User: A histidine on one of the target's helices meets three antibody side chains at once. The target is a Bacteroidota histidine kinase, possibly just one domain, and the binder is an antibody Fv.

Target: MFNNYDFSGKKILIAEDERTNYLFLEALLKRTNAELIWAETGKSALEAVQKDASIDLILMDIKMPEMNGYEATHEIKKLRPNLPIIAQTAYALAGEKEKILGAGCDDYLSKPIMGKVLLEKIDHYINKK

Starting design: VH: QVQLQESGPGLVKPSETLSLTCTVSGFSIKYAYIHWVRQAPGKGLEWLGVIFFLGSKNYNTPFTSRLTISVDTSKNQFSLKLSSVTAADTAVYYCARQLFNLLGHWGQGTLVTVSS VL: EIVLTQSPDFQSVTPKEKVTITCRASQSVGSNLHWYQQKPDQSPKLLIKHASTLQSGIPSRFSGSGSGTDFTLTINSLEAEDAATYYCQQNNSWPYTFGQGTKLEIK

The two are predicted to dock like this:
């Protein structure tokens, strides 16, 4: 597999509207011992952050119903500016990359998500104290 | 190529309102944040505030009663108004584009002098 | 609000020497501490992000360290072009704040 990462005691919110995509991320993170929370919309991701101050990092899919990932990122960063948010994006039109770079996310991952890159980026942000 | 350009009057009288615009190009303002930072002559950088393209904003505490930051998305323009100015408000004013939550692109700055 | 205090305010330095600038936060900012360089008559330029990560295009003689409340910017072999004012900045909490600055001049 990949390098061993231990995220015991950490809580990761996964904002992803499709179950298959969530299950893929869950499988990649399974061995890290992180506690995973699934939100199916930007709105429910925001609600989860409002209810749980112990969330350590967010994987935020940009395309979601009701409240998209940009809008959710903005609302979450109003509440917790130091909460790391890693955007998930397809290789999109040139305008999409520009929006991600400007939109308040701390980093991004291009789909298809590569497990090694995912774990390295999470490790970089989640262990900051 | 990303550009930010501050503009406004170079001289403002005490007690009046300082008004500046920041015209941006080379990136989409949709979902963008623009920050305003000032620097009094010979002094350090002072963060004034930030605006999100939909109008949501945060101001530095001393400025909450005098500062208004706004956006006109149709013109790719961000604006700053600072009311009731004194000589202490003399400074170079910068707008800066947020990139990965950092101030990555800065305008050239514009000097505003508050004098009778 | 989080106050950032830099030390020293001013330093006159000899080329090729090692220079250390500190920044102390009034409360923890984790790794959300960044350094900017401002040369005379220029806009600030992002130098180091997240305490220790060099911005693209910045020479390797610059480095940063620290977490929590105590942070250090180091220039390991000062060059004449490094004469500038250096600012730390935090984005851990609203409002964002800058340190008061450290001015480096060449002897």
């Amino acid at each position: 597999m990949f390098n061993n990462y231990d995220f015991s005691g950490k809580k990761i919110l996964i904002a992803e509207d499709e179950r298959t995509n969530y299950l893929f991320l869950e499988a990649l993170l399974k061995r890290t011992n992180a506690e995973l929370i699934w939100a199916e919309t930007g709105k429910s991701a925001l609600e989860a952050v409002q209810k749980d101050a112990s969330i350590d990092l967010i994987l935020m899919d940009i395309k979601m119903p009701e409240m998209n990932g940009y809008e959710a990122t903005h609302e979450i960063k109003k509440l917790r500016p130091n909460l790391p948010i890693i955007a998930q994006t397809a290789y999109a039109l040139a305008g999409e990359k520009e929006k991600i770079l400007g939109a308040g996310c701390d980093d991004y991952l291009s789909k298809p998500i590569m497990g090694k890159v995912l774990l390295e980026k999470i490790d970089h942000y989640i262990n900051k104290k | 190529q990303v550009q930010l350009q501050e503009s406004g009057p170079g001289l403002v009288k005490p007690s009046e309102t300082l008004s500046l615009t920041c015209t941006v190009s080379g990136f989409s303002i949709k979902y963008a944040y623009i920050h305003w930072v000032r620097q009094a002559p010979g002094k350090g950088l002072e963060w004034l505030g930030v605006i999100f393209f939909l109008g949501s904003k945060n101001y530095n505490t001393p400025f909450t009663s005098r500062l208004t930051i706004s956006v006109d998305t149709s013109k790719n323009q961000f604006s700053l108004k600072l009311s009731s100015v004194t000589a202490a408000d003399t400074a170079v004013y910068y707008c800066a584009r947020q990139l990965f939550n950092l101030l990555g692109h800065w305008g050239q700055g514009t000097l505003v002098t508050v004098s009778s | 609000e989080i106050v950032l205090t830099q030390s020293p305010d001013f330093q006159s330095v000899t080329p090729k020497e090692k220079v250390t600038i500190t920044c102390r936060a009034s409360q923890s900012v984790g790794s959300n501490l960044h350094w900017y360089q401002q040369k005379p008559d220029q806009s600030p330029k992002l130098l180091i992000k997240h305490a220790s990560t060099l911005q693209s295009g910045i020479p390797s003689r610059f480095s940063g360290s620290g977490s929590g409340t105590d942070f250090t910017l180091t220039i390991n072999s000062l060059e004449a072009e490094d004469a500038a004012t250096y600012y730390c900045q935090q984005n851990n909490s609203w409002p964002y704040t800058f340190g008061q600055g450290t001015k480096l001049e060449i002897k």

How do they fit together?

Advisor: Every structure and binding effect here is computed, not measured. Numbering is sequential along each chain; binder residues are marked heavy or light, and the rest are the target's.

That histidine, H74, touches heavy Y33, F52 and S56. CDR-H3 lies along L101, G104, D106 and D107, while the light chain reaches P81, N82 and K128. Each step is compared with the reference, the best design so far.

User: What is the expected effect of heavy F53→Y?

Advisor: Essentially none. Neither ring at this CDR-H2 position makes a lasting target contact, so the edit is dropped.

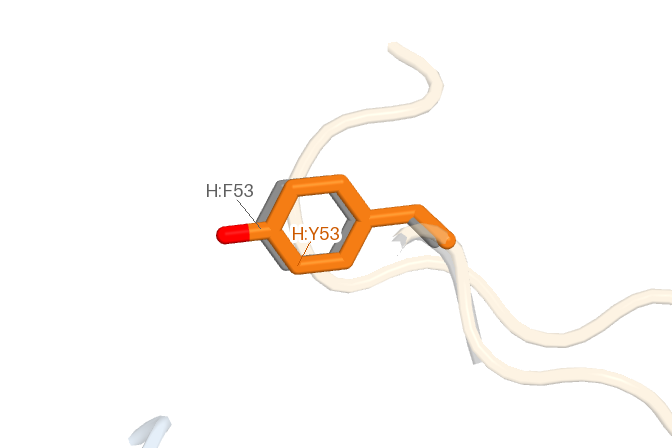
Heavy F53→Y, old side chain gray and new orange, with no target residue (blue in other close-ups) near enough to draw. In every panel, a dashed line is a polar contact in that particular model; a bond that most other predictions lack is treated as absent in the text.

User: Is heavy F52→T worth synthesizing for tighter binding?

Advisor: No, it is predicted to bind far worse. The phenylalanine in CDR-H2 rests against H74, and with threonine the complex cannot be placed reliably. A small polar side chain probably cannot replace that ring. The reference stands.

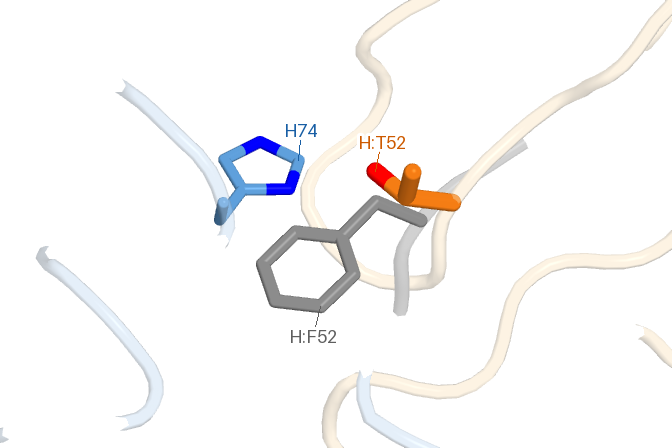
Heavy F52→T beside target H74.

User: Do heavy G26→Y, F52→S and S56→I together strengthen binding?

Advisor: No, predicted binding gets much weaker, and all are discarded. Heavy G26 in CDR-H1 has no stable contact, but the other edits remove a ring against H74 and a hydroxyl that hydrogen-bonds to it. The new arrangement is too uncertain to read, and the blame cannot be divided.

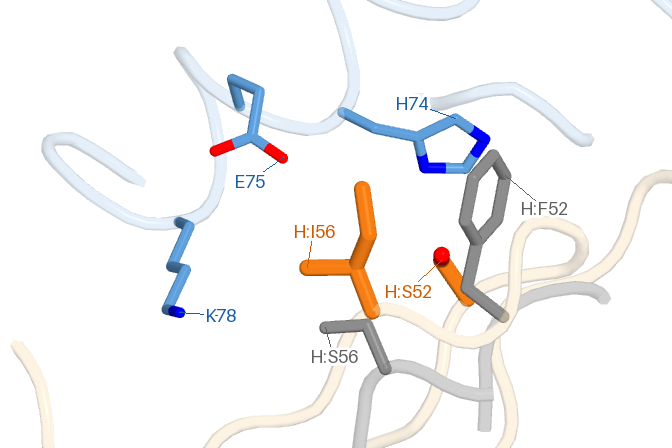
Heavy S56→I and F52→S with target H74, E75 and K78.

User: Does heavy F52→W improve binding?

Advisor: Yes, in the prediction. Tryptophan lies against H74 as phenylalanine does, and its broader ring plausibly covers the histidine better, which also fits the failures with small residues. This becomes the reference.

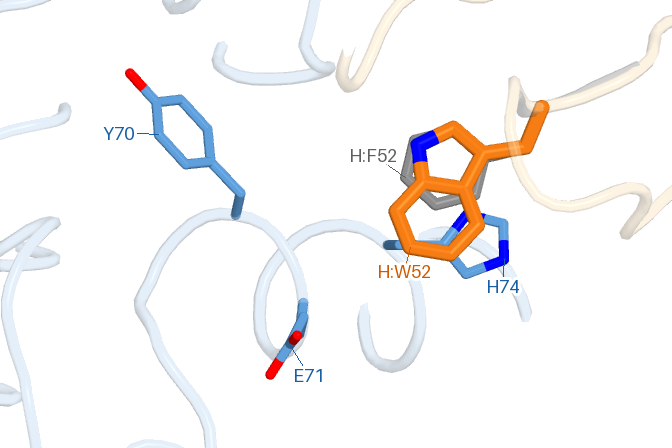
Heavy F52→W with target Y70, E71 and H74.

User: What should heavy F100→L do to binding?

Advisor: It is expected to enhance it, and is kept. This CDR-H3 residue retains its backbone hydrogen bond to L101 and its packing against L101, D106 and D107, but leaves Y108. Heavy Y33 now touches G104, and heavy Q98 hydrogen-bonds to the A103 backbone. The smaller hydrophobic side chain may let the loop settle closer.

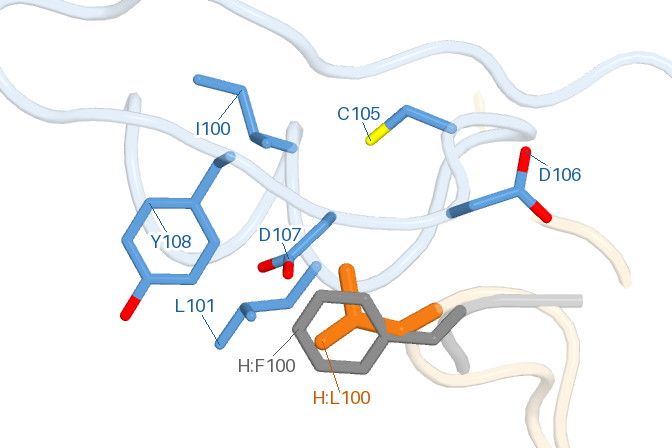
Heavy F100→L with target L101, D106, D107 and Y108.

User: Is light S31→T worth making?

Advisor: Probably not; predicted binding looks unchanged. Serine in CDR-L1 sits against K128, whereas threonine only grazes it. Serine stays.

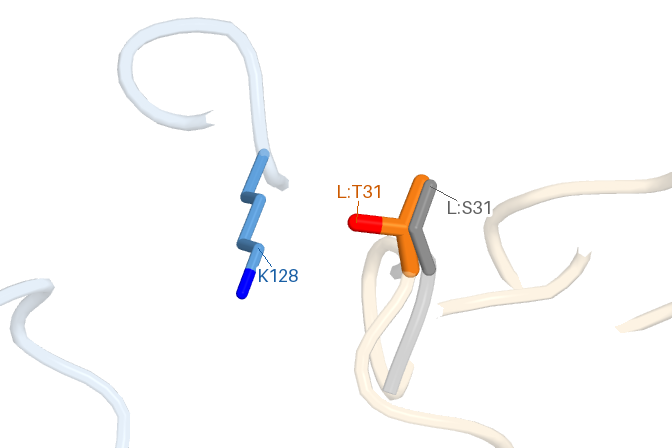
Light S31→T beside target K128.

User: Does combining heavy F53→Y, L54→D and Q98→V strengthen binding?

Advisor: Yes, modelled binding strengthens, and all three enter the reference. Two previously idle CDR-H2 positions engage: heavy Y53 meets H74, and heavy D54 forms a salt bridge with K78, despite the like-charged E75 nearby. Heavy position 98 trades its bond to A103 for packing against G102.

Elsewhere, heavy S28 reaches K99, and heavy Y31 gains contact with E71 and a backbone hydrogen bond to H74. Hydrogen bonds from heavy Y33 to H74 and heavy N101 to G104 disappear. No single edit can take the credit, though the tyrosine alone is neutral in the earlier step.

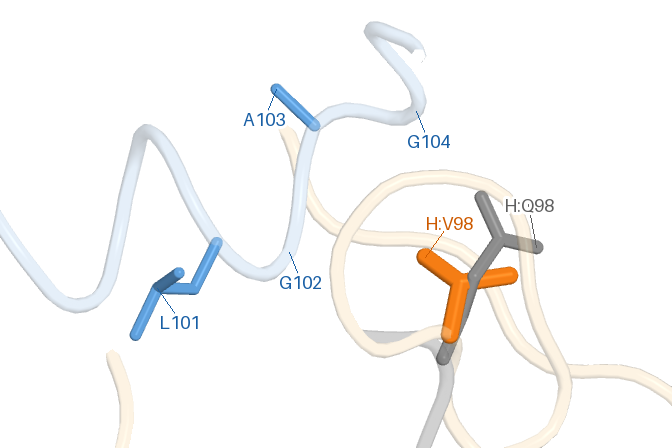
Heavy Q98→V with target L101, G102, A103 and G104.

User: Does heavy L99→V improve binding?

Advisor: No, it is predicted to be roughly neutral. The shorter CDR-H3 side chain nearly loses L101, and some packing goes elsewhere, while heavy Y31 gains K99. Leucine is retained.

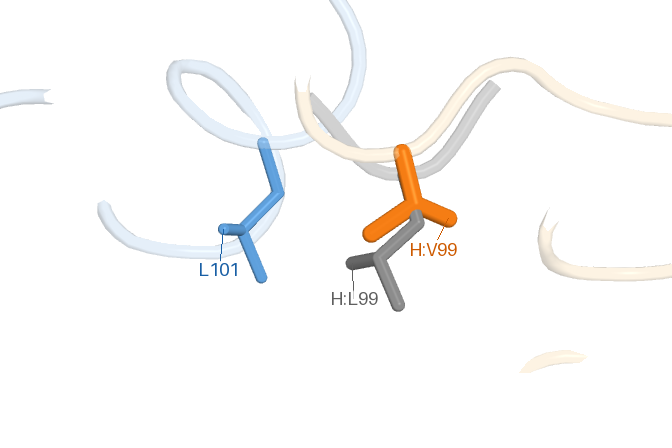
Heavy L99→V beside target L101.

User: What effect is expected from heavy K30→E?

Advisor: No real change, so it is set aside. Lysine in CDR-H1 has no steady partner, while glutamate forms a salt bridge with K99. However, heavy D54 loses its bridge to K78 and the hydrogen bonds around H74 rearrange, so gains and losses may cancel.

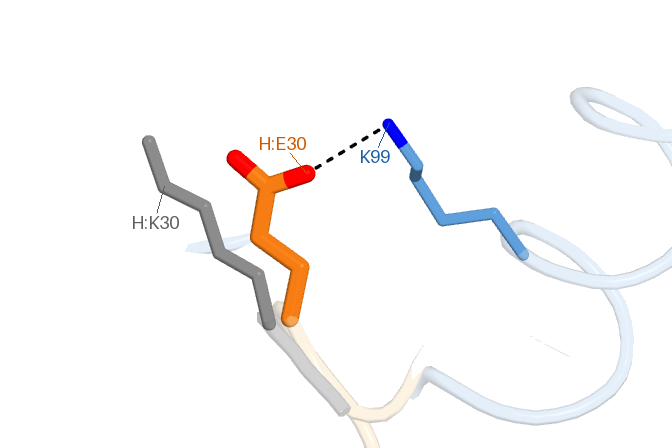
Heavy K30→E beside target K99.

User: Would heavy K57→T be worth synthesizing?

Advisor: Probably not; computed binding is about level. Neither residue holds the target from this CDR-H2 position, although heavy Y33 slips off H74. The reference is unchanged.

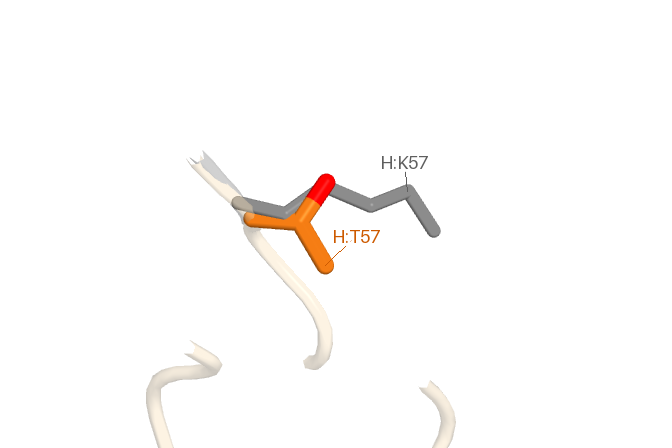
Heavy K57→T, with no target residue close enough to show.

User: Does light H50→W strengthen binding?

Advisor: No, it stays about the same in the model. Both rings lean on Y125 from CDR-L2, and the extra bulk apparently adds nothing. Histidine remains.

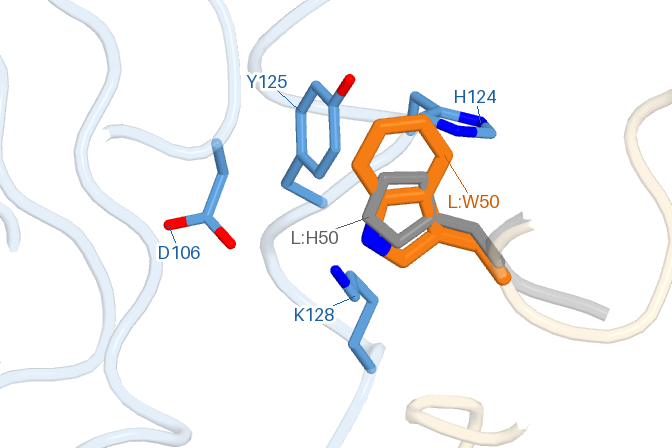
Light H50→W with target D106, H124, Y125 and K128.

User: Does light W94→M improve binding?

Advisor: No, it makes predicted binding worse. The CDR-L3 tryptophan covers P81 and hydrogen-bonds to the backbone of K77 and K78. Methionine, with neither a ring nor a side-chain donor, keeps none of this. Heavy Y31 and W52 also lose contacts, suggesting that the tryptophan steadies the wider interface. It stays.

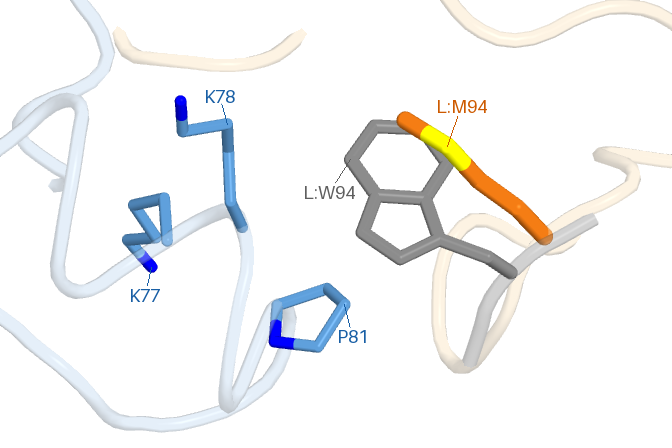
Light W94→M with target K77, K78 and P81.

User: What is expected from heavy K30→E, N58→K and L99→V together?

Advisor: Little effect on binding, and none is kept. Heavy E30 pairs with K99 and heavy K58 touches K78, both from previously unengaged positions. Heavy V99 only brushes L101, and some packing at H74, G102 and G104 is lost, perhaps offsetting the additions.

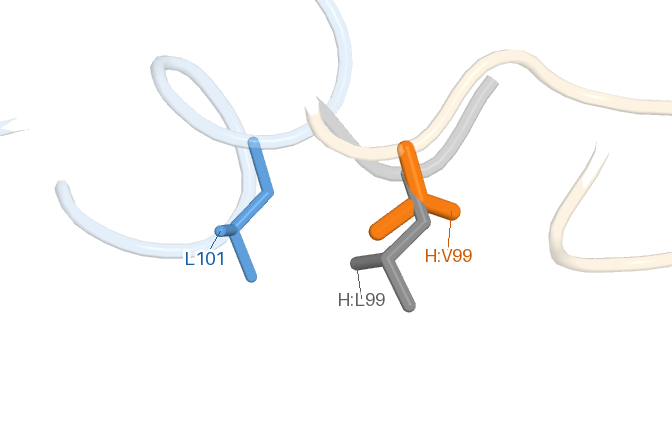
Heavy L99→V next to target L101.

User: Is heavy L100→T worth making for tighter binding?

Advisor: No, it is expected to bind far worse. The backbone bond and packing with L101 survive, but leucine's contacts from C105 through Y108 vanish. Threonine seems too short and polar for this patch, and new contacts by heavy N101 and light H50 do not compensate. Leucine stays.

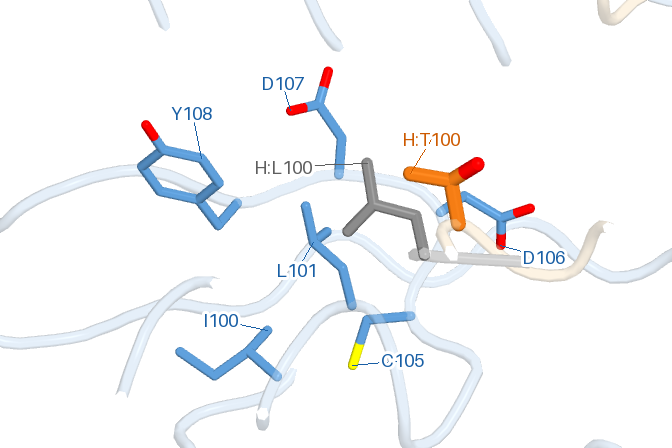
Heavy L100→T with target L101 and C105 through Y108.

User: Does heavy L100→F strengthen binding?

Advisor: No, modelled binding weakens, so the reference holds. Phenylalanine reaches the same residues and adds a backbone hydrogen bond with G104, but heavy Y33 loses its packing on H74, and heavy N101 on D106. As in the earlier comparison, the ring may be too bulky for its neighbours to sit well.

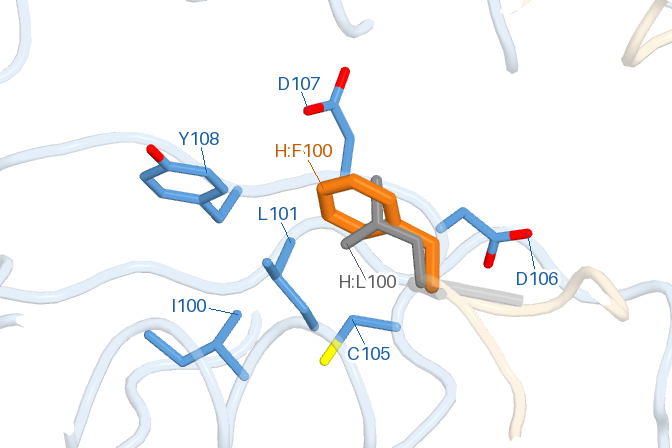
Heavy L100→F with target L101 and C105 through Y108.

User: Do heavy W52→F, heavy L100→F and light N91→T improve binding?

Advisor: No, the prediction is far worse, and they are rejected. Heavy F52 keeps K78 but loses H74, heavy F100 loses C105, and heavy N101 lets go of D106. Light position 91 in CDR-L3 only skims P81 and N82 either way. Undoing two earlier gains probably matters, though this step does not separate the edits.

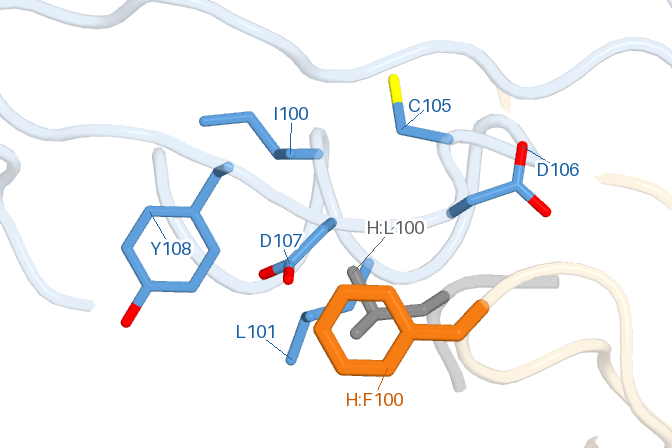
Heavy L100→F among target I100, L101 and C105 through Y108.

User: Which design comes out best overall?

Advisor: The one carrying heavy F52→W, F53→Y, L54→D, Q98→V and F100→L. It is predicted to bind far better than the start, with a confidently modelled interface.

Final design: VH: QVQLQESGPGLVKPSETLSLTCTVSGFSIKYAYIHWVRQAPGKGLEWLGVIWYDGSKNYNTPFTSRLTISVDTSKNQFSLKLSSVTAADTAVYYCARVLLNLLGHWGQGTLVTVSS VL: EIVLTQSPDFQSVTPKEKVTITCRASQSVGSNLHWYQQKPDQSPKLLIKHASTLQSGIPSRFSGSGSGTDFTLTINSLEAEDAATYYCQQNNSWPYTFGQGTKLEIK

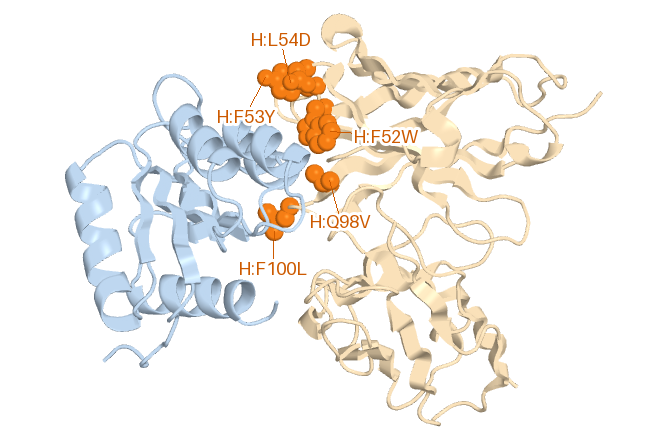
The final complex, target pale blue and binder pale orange, with side chains that differ from the start as orange spheres.

User: What does this target want from a binder?

Advisor: The predictions favor a large aromatic at heavy 52 against H74, a medium hydrophobic leucine at heavy 100 spanning L101 and C105 through Y108, and tryptophan at light 94, covering P81 and bonding to the nearby backbone. As a group, they also favor tyrosine at heavy 53 by H74, aspartate at heavy 54 by K78 and valine at heavy 98 by G102.

They argue against small polar residues at heavy 52, threonine or phenylalanine at heavy 100, and methionine at light 94. A salt bridge to K99 or more bulk against Y125 or K128 brings no predicted gain.